# Nanobody substitutions against a Planococcaceae DUF1033 protein

A helical tryptophan stood out among the many acidic residues of the binding site on the target, a DUF1033 domain-containing protein from Planococcaceae. All structures and changes in binding described here were computed, not measured.

Target sequence: MYEVIYMKADYEPWWMFEDWEEMIRSRQSFHTIEEARSYLEQMLGDFRNQYEHEEMRKNCFYAFWTKTETVYCDGCDDDQQIYHGVILMKDGKPHRIFEQ

Starting nanobody: EVQLVESGGRLVRTGGSLRLSCAASGRTPGGSIQGWFRQAPGKEREVVAAIPFSHGKTWHADFVKGRFTISRDNAKNTVYLQMNSLKPEDTAVYYCAAEHNGPSADGRFEYWGQGTQVTVSS

Folding the sequences together gives this model.
């Protein structure tokens, strides 16, 4: 079971802090890696048109952001960067896009 | 200027426990994540655990899960690393660090402590 996960948080998706699943905005499931890759590539293309910056880790985590999209943090005495995170998953674990 | 000061590193036996502290003198401006890193002789520095400023949920590297716990006391502006079931391979200089608000993780932390030595004997 493959999944493409979209999350929105004040941290990058590769951290997977204990509350990361609470930050999920959408989750789509697929039976084959080919279907998951197709959906993922469409989402990445859309986000590249929408956000100023992108970073990828381990070929399974993608973060997108625009510097002006922030949230205020009282304990930080500053604003925190909002990240739009995309994760490719297989059987509940991060999965590299080019692996089966 | 913000300074991070680690303390609590010492010699302990295998299976022992130790608590490291990282006190900040002032606020860490713009930081989104605090973390503990370690560097053993001849090895690259590696992230051990992290905690975001905005909430208390944590991340731990697989090689320390179930043994180490990061936490933060906002009133004391202090981050801790509780280290249990210590092994000789945990021997390293431990650093605390804070990220400036921006892209993170892979060596882009702006604020670093001086480090504290942890030595685990067999």
């Amino acid at each position: 079971m493959y999944e493409v996960i979209y999350m929105k948080a004040d941290y990058e998706p590769w951290w997977m802090f204990e509350d990361w699943e609470e930050m999920i905005r959408s989750r789509q499931s697929f039976h084959t890696i080919e279907e998951a890759r197709s959906y993922l590539e469409q989402m990445l293309g859309d986000f590249r048109n929408q956000y100023e910056h992108e970073e990828m880790r381990k070929n399974c985590f993608y973060a997108f952001w625009t510097k002006t999209e922030t949230v205020y943090c009282d304990g930080c005495d500053d604003d925190q960067q909002i990240y739009h995170g995309v994760i490719l998953m297989k059987d509940g674990k991060p999965h590299r896009i080019f692996e089966q | 200027e913000v300074q991070l000061v680690e303390s609590g590193g010492r010699l302990v036996r295998t299976g022992g426990s130790l608590r490291l502290s990282c006190a900040a003198s002032g606020r860490t401006p713009g930081g989104s994540i605090q973390g503990w890193f370690r560097q053993a002789p001849g090895k690259e520095r590696e992230v051990v655990a992290a905690i975001p400023f905005s909430h208390g949920k944590t991340w731990h590297a697989d090689f320390v899960k179930g043994r180490f716990t990061i936490s933060r006391d906002n009133a004391k502006n202090t981050v801790y690393l509780q280290m249990n079931s210590l092994k000789p391979e945990d021997t390293a200089v431990y650093y605390c660090a804070a990220e400036h608000n921006g892209p993170s993780a892979d060596g882009r932390f702006e604020y670093w402590g001086q480090g504290t030595q942890v030595t685990v004997s067999s």

Numbering ran sequentially along each chain, without an antibody scheme. That tryptophan, target Trp15, and nearby Phe17 initially lay against binder Ile33, Ala50 and Trp59. Binder Thr58 paired its backbone with target Glu18, while CDR3, the third binding loop, reached target Trp65 and Tyr83.

## Variant 1: Phe53Trp, His55Thr, Lys57Ser

The predicted outcome for Phe53Trp, His55Thr and Lys57Ser was essentially unchanged affinity. In CDR2, Trp53 and Ser57 added hydrogen bonds to the target backbone at Gly75, Glu18 and Asp19. However, position 55 left target Tyr11 and binder Thr58 lost a bond to target Glu18, possibly offsetting them. The starting design remained the running best.

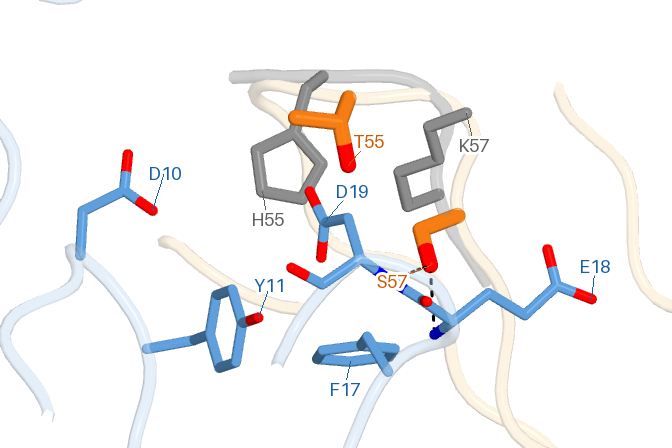
Lys57Ser and His55Thr, with old side chains in gray, new ones in orange, and target residues including Tyr11, Glu18 and Asp19 in blue. Here and below, any dashes link polar atoms that lie close in one sampled model; the discussion ignores those that don't recur across predictions.

## Variant 2: Pro52Arg, Lys57Ser

Pro52Arg and Lys57Ser were evaluated, and this binder was predicted to bind more strongly than the running best. In CDR2, Arg52 kept proline's contact with target Phe17, reached Tyr11 and formed a salt bridge with Asp10. Ser57 retained lysine's neighbours, and binder Ser32 engaged target Gln80. Arginine's long, positively tipped side chain plausibly suited this aromatic, acidic patch, although it was not tested alone. Both substitutions were carried forward.

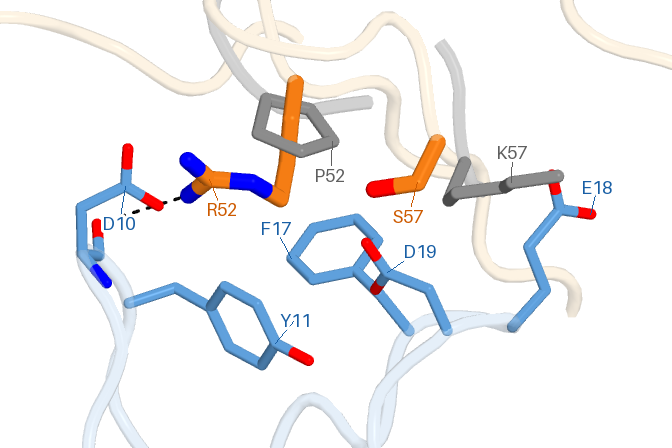
Lys57Ser and Pro52Arg beside target Asp10, Tyr11, Phe17 and Asp19.

## Variant 3: Gly30Leu, Ala50Val, Arg52Phe, Thr58Asn

Binding was examined for Gly30Leu, Ala50Val, Arg52Phe and Thr58Asn, and the prediction was a large loss relative to the running best. The complex could not be modelled reliably, so no new contacts explained it. Phenylalanine could not have preserved the salt bridge to target Asp10, one possible cost.

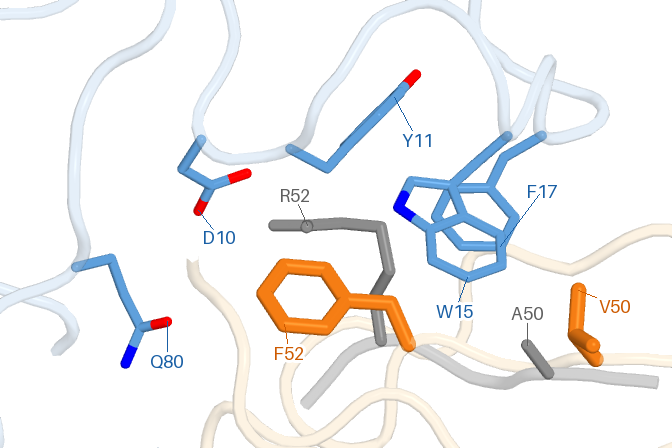
Arg52Phe and Ala50Val with target Asp10, Trp15 and Phe17.

## Variant 4: Pro29Phe, Phe53Leu, Glu99Arg

The computed effect of Pro29Phe, Phe53Leu and Glu99Arg on binding was an improvement over the running best. In CDR3, Glu99 had faced the like charge of target Glu12, whereas Arg99 formed a salt bridge with it. Phe29 in CDR1 grazed target Cys76, Leu53 lost contact there, and binder Ser32 released target Gln80. Charge reversal seemed the likeliest explanation, though it was not isolated. All three were kept.

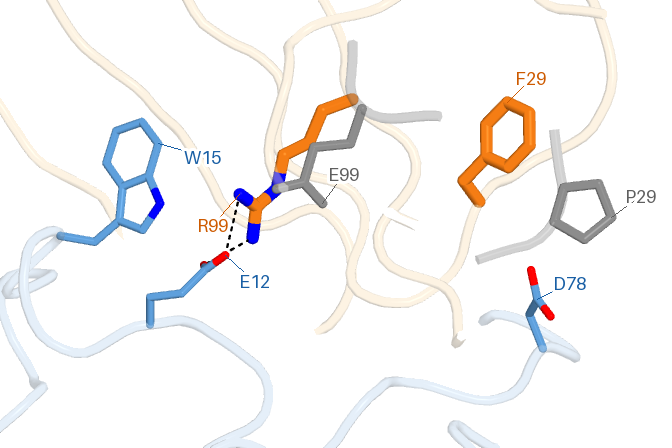
Glu99Arg and Pro29Phe with target Glu12, Trp15 and Asp78.

## Variant 5: Arg52Asn, Ser57Asp

For Arg52Asn with Ser57Asp, the predicted outcome was a loss of affinity. Asn52 still met target Phe17 but gave up Asp10 and Tyr11. Asp57 replaced a hydrogen bond to target Asp19 with a negative charge beside Glu18 and Asp19. Both changes probably worsened the match to this acidic loop.

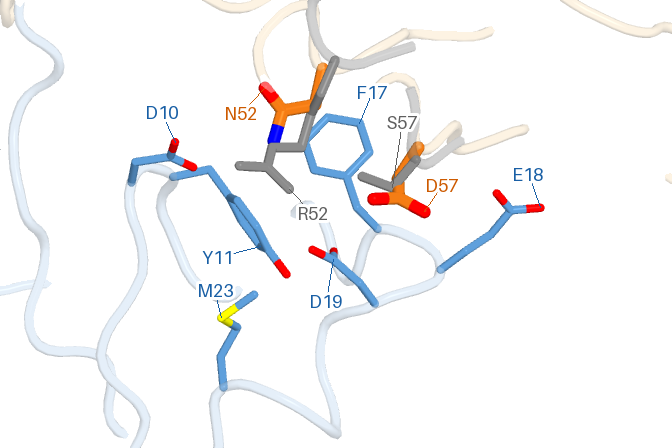
Arg52Asn and Ser57Asp near target Asp10, Phe17, Glu18 and Asp19.

## Variant 6: Gly30Ile, Gly102Ser

On evaluation, the Gly30Ile and Gly102Ser binder was expected to bind about as strongly as the running best. Both glycines had been peripheral. Ile30 found no lasting partner and Ser102 only brushed target Gln81, although binder Ser32 regained contact with target Gln80. The running best stood.

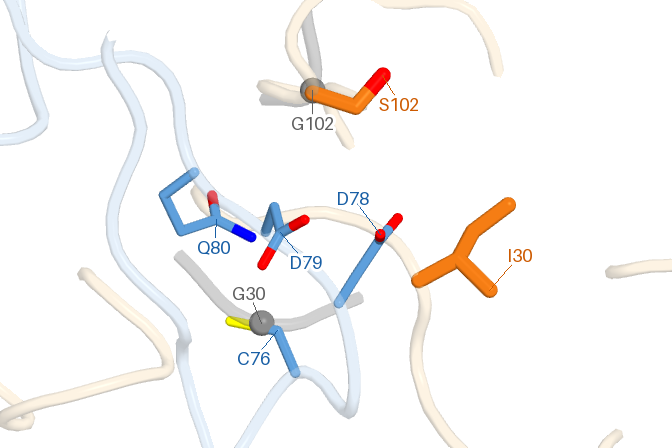
Gly102Ser and Gly30Ile near target Cys76, Asp78, Asp79 and Gln80.

## Variant 7: Gly30Ile, Ser54Arg, Gly102Ser, Asp106Pro

Binding was modelled for Gly30Ile, Ser54Arg, Gly102Ser and Asp106Pro, and the result was a gain over the running best. Asp106 had lacked a steady partner, but Pro106 rested against target Trp65 and Gln81. Binder His100 engaged target Asp78 and Gln80, and binder Asn101 bonded to the backbone of target Gln81. The other substituted residues made little or no contact.

Given variant 6, the gain apparently required Arg54, Pro106 or both. Proline may have stiffened CDR3 in a useful shape, while arginine added charge complementary to the target. All four were carried forward.

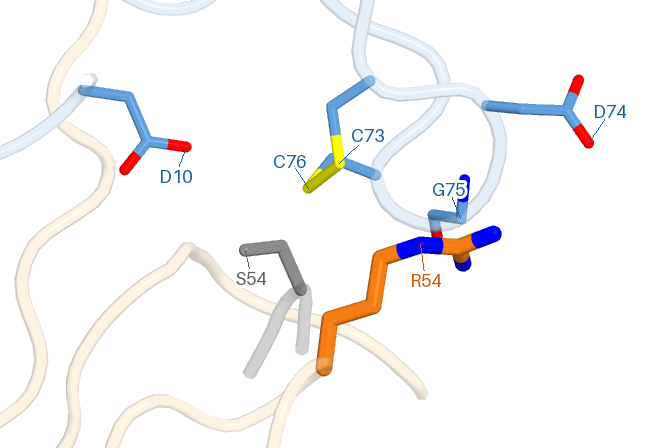
Ser54Arg near target Cys73, Asp74 and Gly75.

## Variant 8: Arg27Val, Ser32Leu, Arg52Met, Phe109Trp

Against the running best, the predicted effect of Arg27Val, Ser32Leu, Arg52Met and Phe109Trp was a large reduction in binding. Met52 preserved contact with target Tyr11 and Phe17 but lost the Asp10 salt bridge, which binder Arg54 took over. Binder Ser57 lost its bond to target Asp19. Val27 and Leu32 had no stable partners, and Trp109 stayed on target Trp15. Nonpolar contact alone at 52 may have been insufficient.

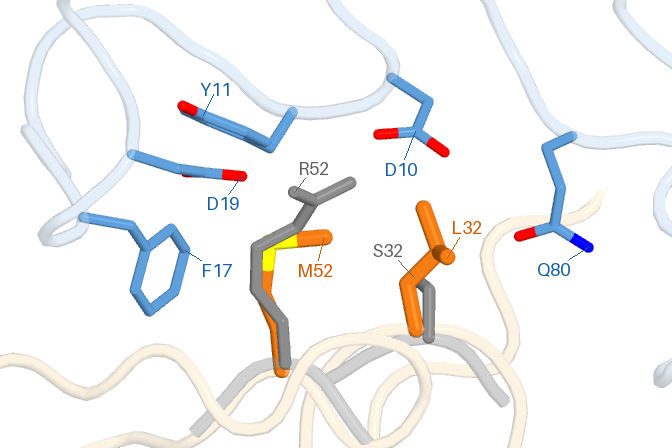
Arg52Met and Ser32Leu with target Asp10, Tyr11, Phe17 and Gln80.

## Variant 9: Gly31Ile, Thr58Ala

The predicted outcome for Gly31Ile and Thr58Ala was a gain of affinity. Ala58 shed threonine's side-chain bond to target Glu18 but kept the backbone bonds, while Ile31 lost glycine's faint contact with target Cys76. Binder Arg52 added a salt bridge to target Asp19, and binder Asn101 lost some packing against target Tyr83. The new bridge may have helped, since the local contacts offered no clear explanation. Both substitutions were retained.

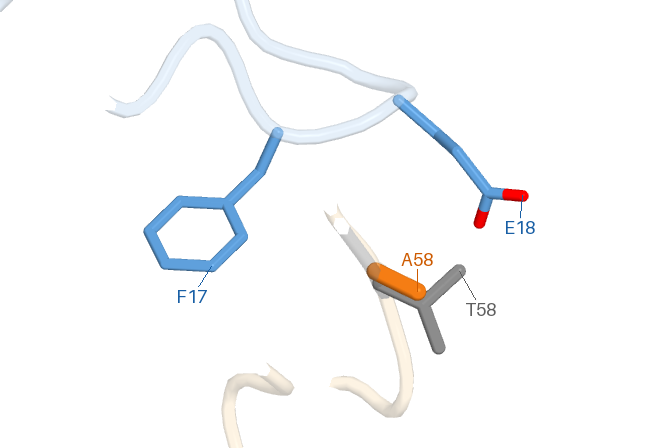
Thr58Ala beside target Phe17 and Glu18.

## Variant 10: Arg52Glu, Ser57Arg, Trp59Phe, Asn101Arg

Arg52Glu, Ser57Arg, Trp59Phe and Asn101Arg were evaluated, and this binder was predicted to bind far more weakly than the running best. Glu52 forfeited the bridges to target Asp10 and Asp19. Phe59 lacked the ring NH to bond with the backbone of target Trp15. Arg101 abandoned asparagine's bonds to target Asp10, Gln81 and Tyr83 for contacts around Gln80. A new bridge from binder Arg57 to target Glu22 evidently did not compensate.

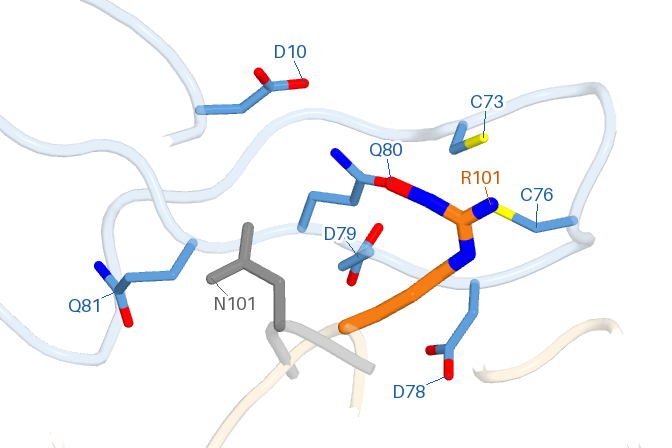
Asn101Arg among target Asp10, Cys76, Asp78, Gln80 and Gln81.

## Variant 11: Phe29Pro, Ser57Ala

Binding was examined for Phe29Pro with Ser57Ala, and the computed result was near parity with the running best. Pro29 loosened contact with target Cys76, and Ala57 stayed against target Asp19 without serine's hydrogen bond. Neither interaction appeared essential, and neither substitution was adopted.

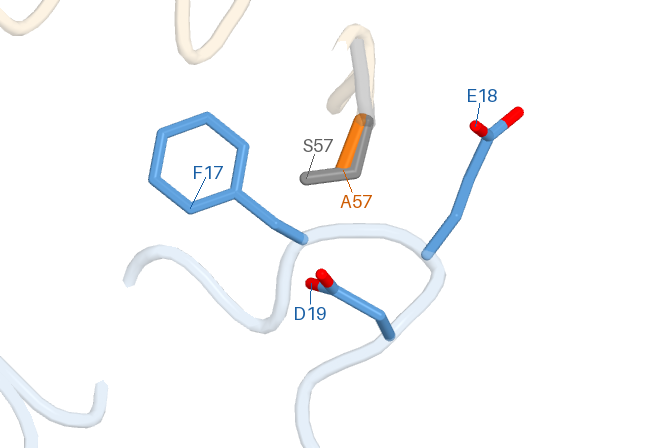
Ser57Ala beside target Phe17, Glu18 and Asp19.

## Variant 12: Ile51Met, Arg54Asp

The modelled effect of Ile51Met and Arg54Asp was reduced binding relative to the running best. Position 51 only skimmed target Phe17 with either side chain. Arg54 had lightly touched target Cys73 and Cys76, whereas Asp54 sat near target Asp10, suggesting charge repulsion.

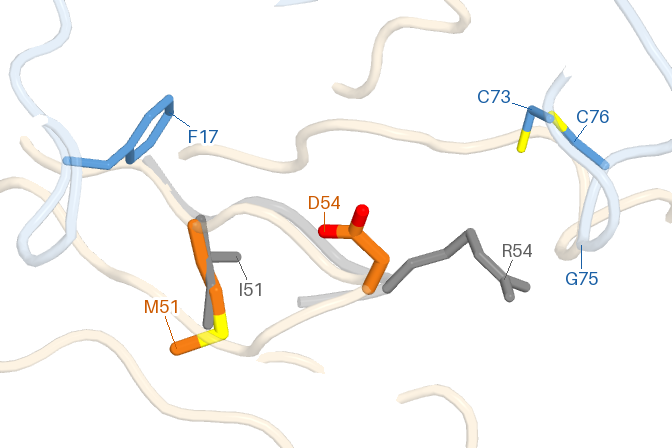
Arg54Asp and Ile51Met with target Phe17, Cys73 and Cys76.

## Variant 13: Ser57Gly, Asn101Ser, Ser102Gly, Gly107Arg

For Ser57Gly, Asn101Ser, Ser102Gly and Gly107Arg, the predicted outcome was a large loss of affinity. Ser101 kept the backbone pairing with target Gln81 but none of asparagine's other bonds, perhaps being too short. Arg107 lay against target Trp65 and Tyr83 without glycine's backbone bond to Tyr83. Gly57 lost the bond to target Asp19, and Gly102 remained marginal. The thinner CDR3 hydrogen-bond network was a likely cause.

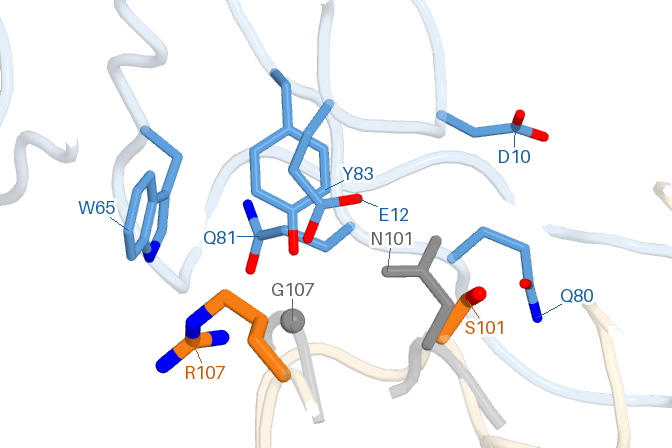
Asn101Ser and Gly107Arg with target Asp10, Trp65, Gln81 and Tyr83.

## Variant 14: Ile51Tyr, Asn101Lys

When evaluated, the Ile51Tyr and Asn101Lys binder was expected to bind much more weakly than the running best. Tyr51, like isoleucine, hardly reached target Phe17. Lys101 lay along target Cys76, Asp78 and Gln80 without asparagine's hydrogen bonds. Binder Ala58 and Gly107 also lost bonds to target Glu18 and Tyr83, respectively. Together with variant 10, this suggested that positive charge could not replace a precise polar fit at 101.

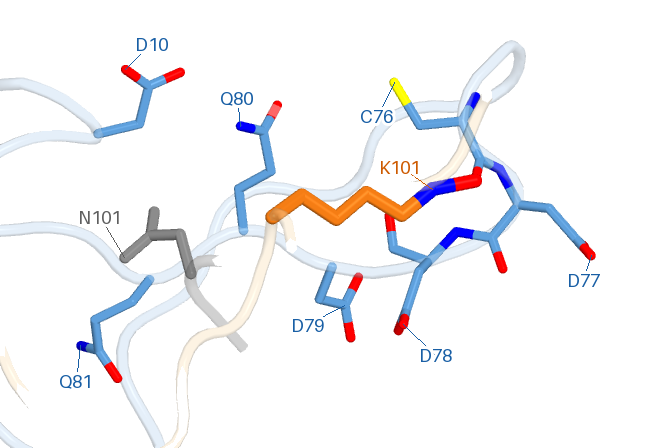
Asn101Lys among target Asp10, Cys76, Asp78, Gln80 and Gln81.

## Variant 15: Ile33Thr, Ala50Leu, Ser57Thr, Gly107Asp

Binding was computed for Ile33Thr, Ala50Leu, Ser57Thr and Gly107Asp, and the result fell far below the running best. Thr33 loosened contact with target Phe17, Leu50 kept alanine's partners, and Thr57 lacked the bond to target Asp19. Asp107 lost target Tyr83, and binder Asn101 lost its bonds to target Gln81 and Tyr83. Replacing the flexible glycine may have displaced CDR3.

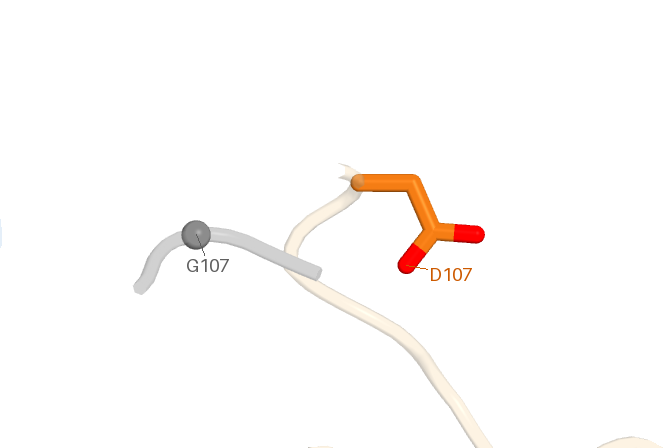
Gly107Asp, with the old binder overlaid on the new pose and no target residue near enough to draw.

## Variant 16: Ser57Tyr, Arg99Trp, Pro103Thr

The predicted effect of Ser57Tyr, Arg99Trp and Pro103Thr was a steep reduction in binding from the running best. Trp99 touched target Glu12 but could not form arginine's salt bridge. Thr103 held target Thr70 more loosely than proline had, and Tyr57 lost the bond to target Asp19. Binder Asn101 again lost bonds to target Gln81 and Tyr83, so both charge and loop shape may have suffered.

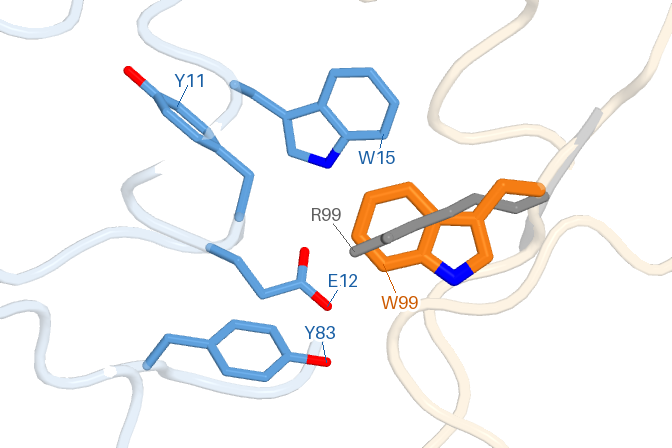
Arg99Trp beside target Tyr11, Glu12, Trp15 and Tyr83.

## Variant 17: Ser32Arg, Gly107Ala, Phe109Trp

The predicted outcome for Ser32Arg, Gly107Ala and Phe109Trp was a large loss of affinity. The contacts did not explain it. Where serine had grazed target Gln80, Arg32 bonded to it and bridged to target Asp10. Ala107 kept the backbone bond to target Tyr83, and Trp109 remained against target Trp15.

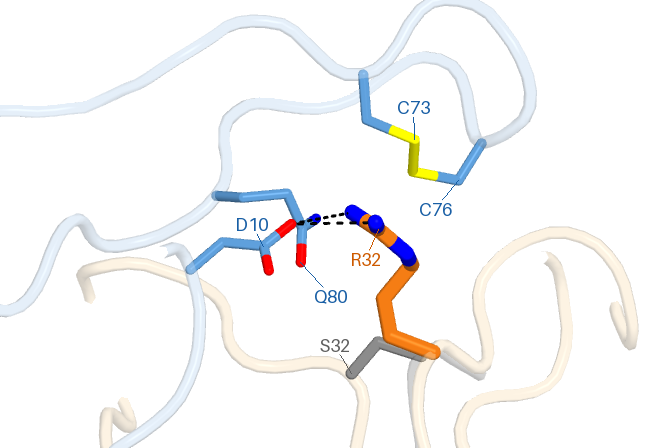
Ser32Arg with target Asp10, Cys73, Cys76 and Gln80.

## Variant 18: Ile33Trp, Ala50Met, Trp59Tyr

Ile33Trp, Ala50Met and Trp59Tyr were evaluated, and this binder was predicted to bind more weakly than the running best. All three contacted target Trp15 and Phe17, and Trp33 also reached target Tyr11, but Tyr59 lost the bond to the backbone of target Trp15. Binder Ser57 and Asn101 lost hydrogen bonds too, suggesting that extra bulk shifted the interface.

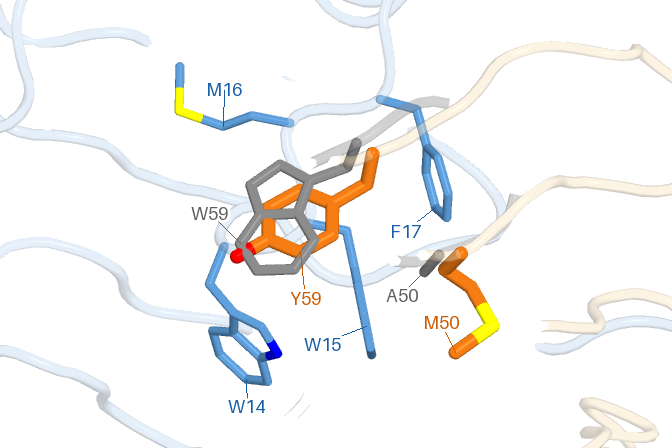
Trp59Tyr and Ala50Met against target Trp14, Trp15, Met16 and Phe17.

## The final design

Variant 9 was the overall best. It was predicted to bind far better than the start, with moderate confidence in its modelled interface. It carried Pro29Phe, Gly30Ile, Gly31Ile, Pro52Arg, Phe53Leu, Ser54Arg, Lys57Ser, Thr58Ala, Glu99Arg, Gly102Ser and Asp106Pro.

Final sequence: EVQLVESGGRLVRTGGSLRLSCAASGRTFIISIQGWFRQAPGKEREVVAAIRLRHGSAWHADFVKGRFTISRDNAKNTVYLQMNSLKPEDTAVYYCAARHNSPSAPGRFEYWGQGTQVTVSS

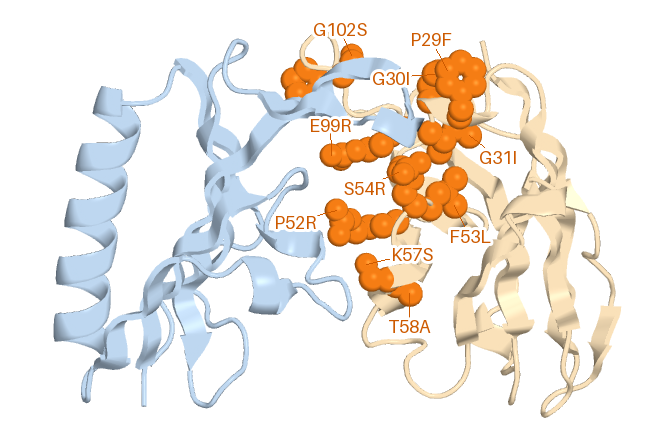
The final complex, with the target pale blue, the binder pale orange and side chains that differ from the start as orange spheres.

## What this target wanted from a binder

Because substitutions came in groups, preferences at single positions remained inferences. The predictions favored arginine at binder 52, bridging target Asp10 and Asp19 while lying against Tyr11 and Phe17, and at binder 99, opposite target Glu12. Around target Trp15 and Phe17, they favored the existing hydrophobic set of binder Ile33, Val47, Ala50, Trp59 and Phe109. Small residues sufficed at binder 57 and 58, where the backbone of 58 held target Glu18.

In CDR3, they favored Asn101 for its hydrogen bonds to target Asp10, Gln81 and Tyr83, supported by binder Pro103, Pro106 and Gly107. They argued against acidic side chains at binder 52, 54, 57 and 99, against replacing Arg52, Asn101 or Gly107, and against added bulk at 33, 50 or 109, even where contact with the target's aromatic rings survived.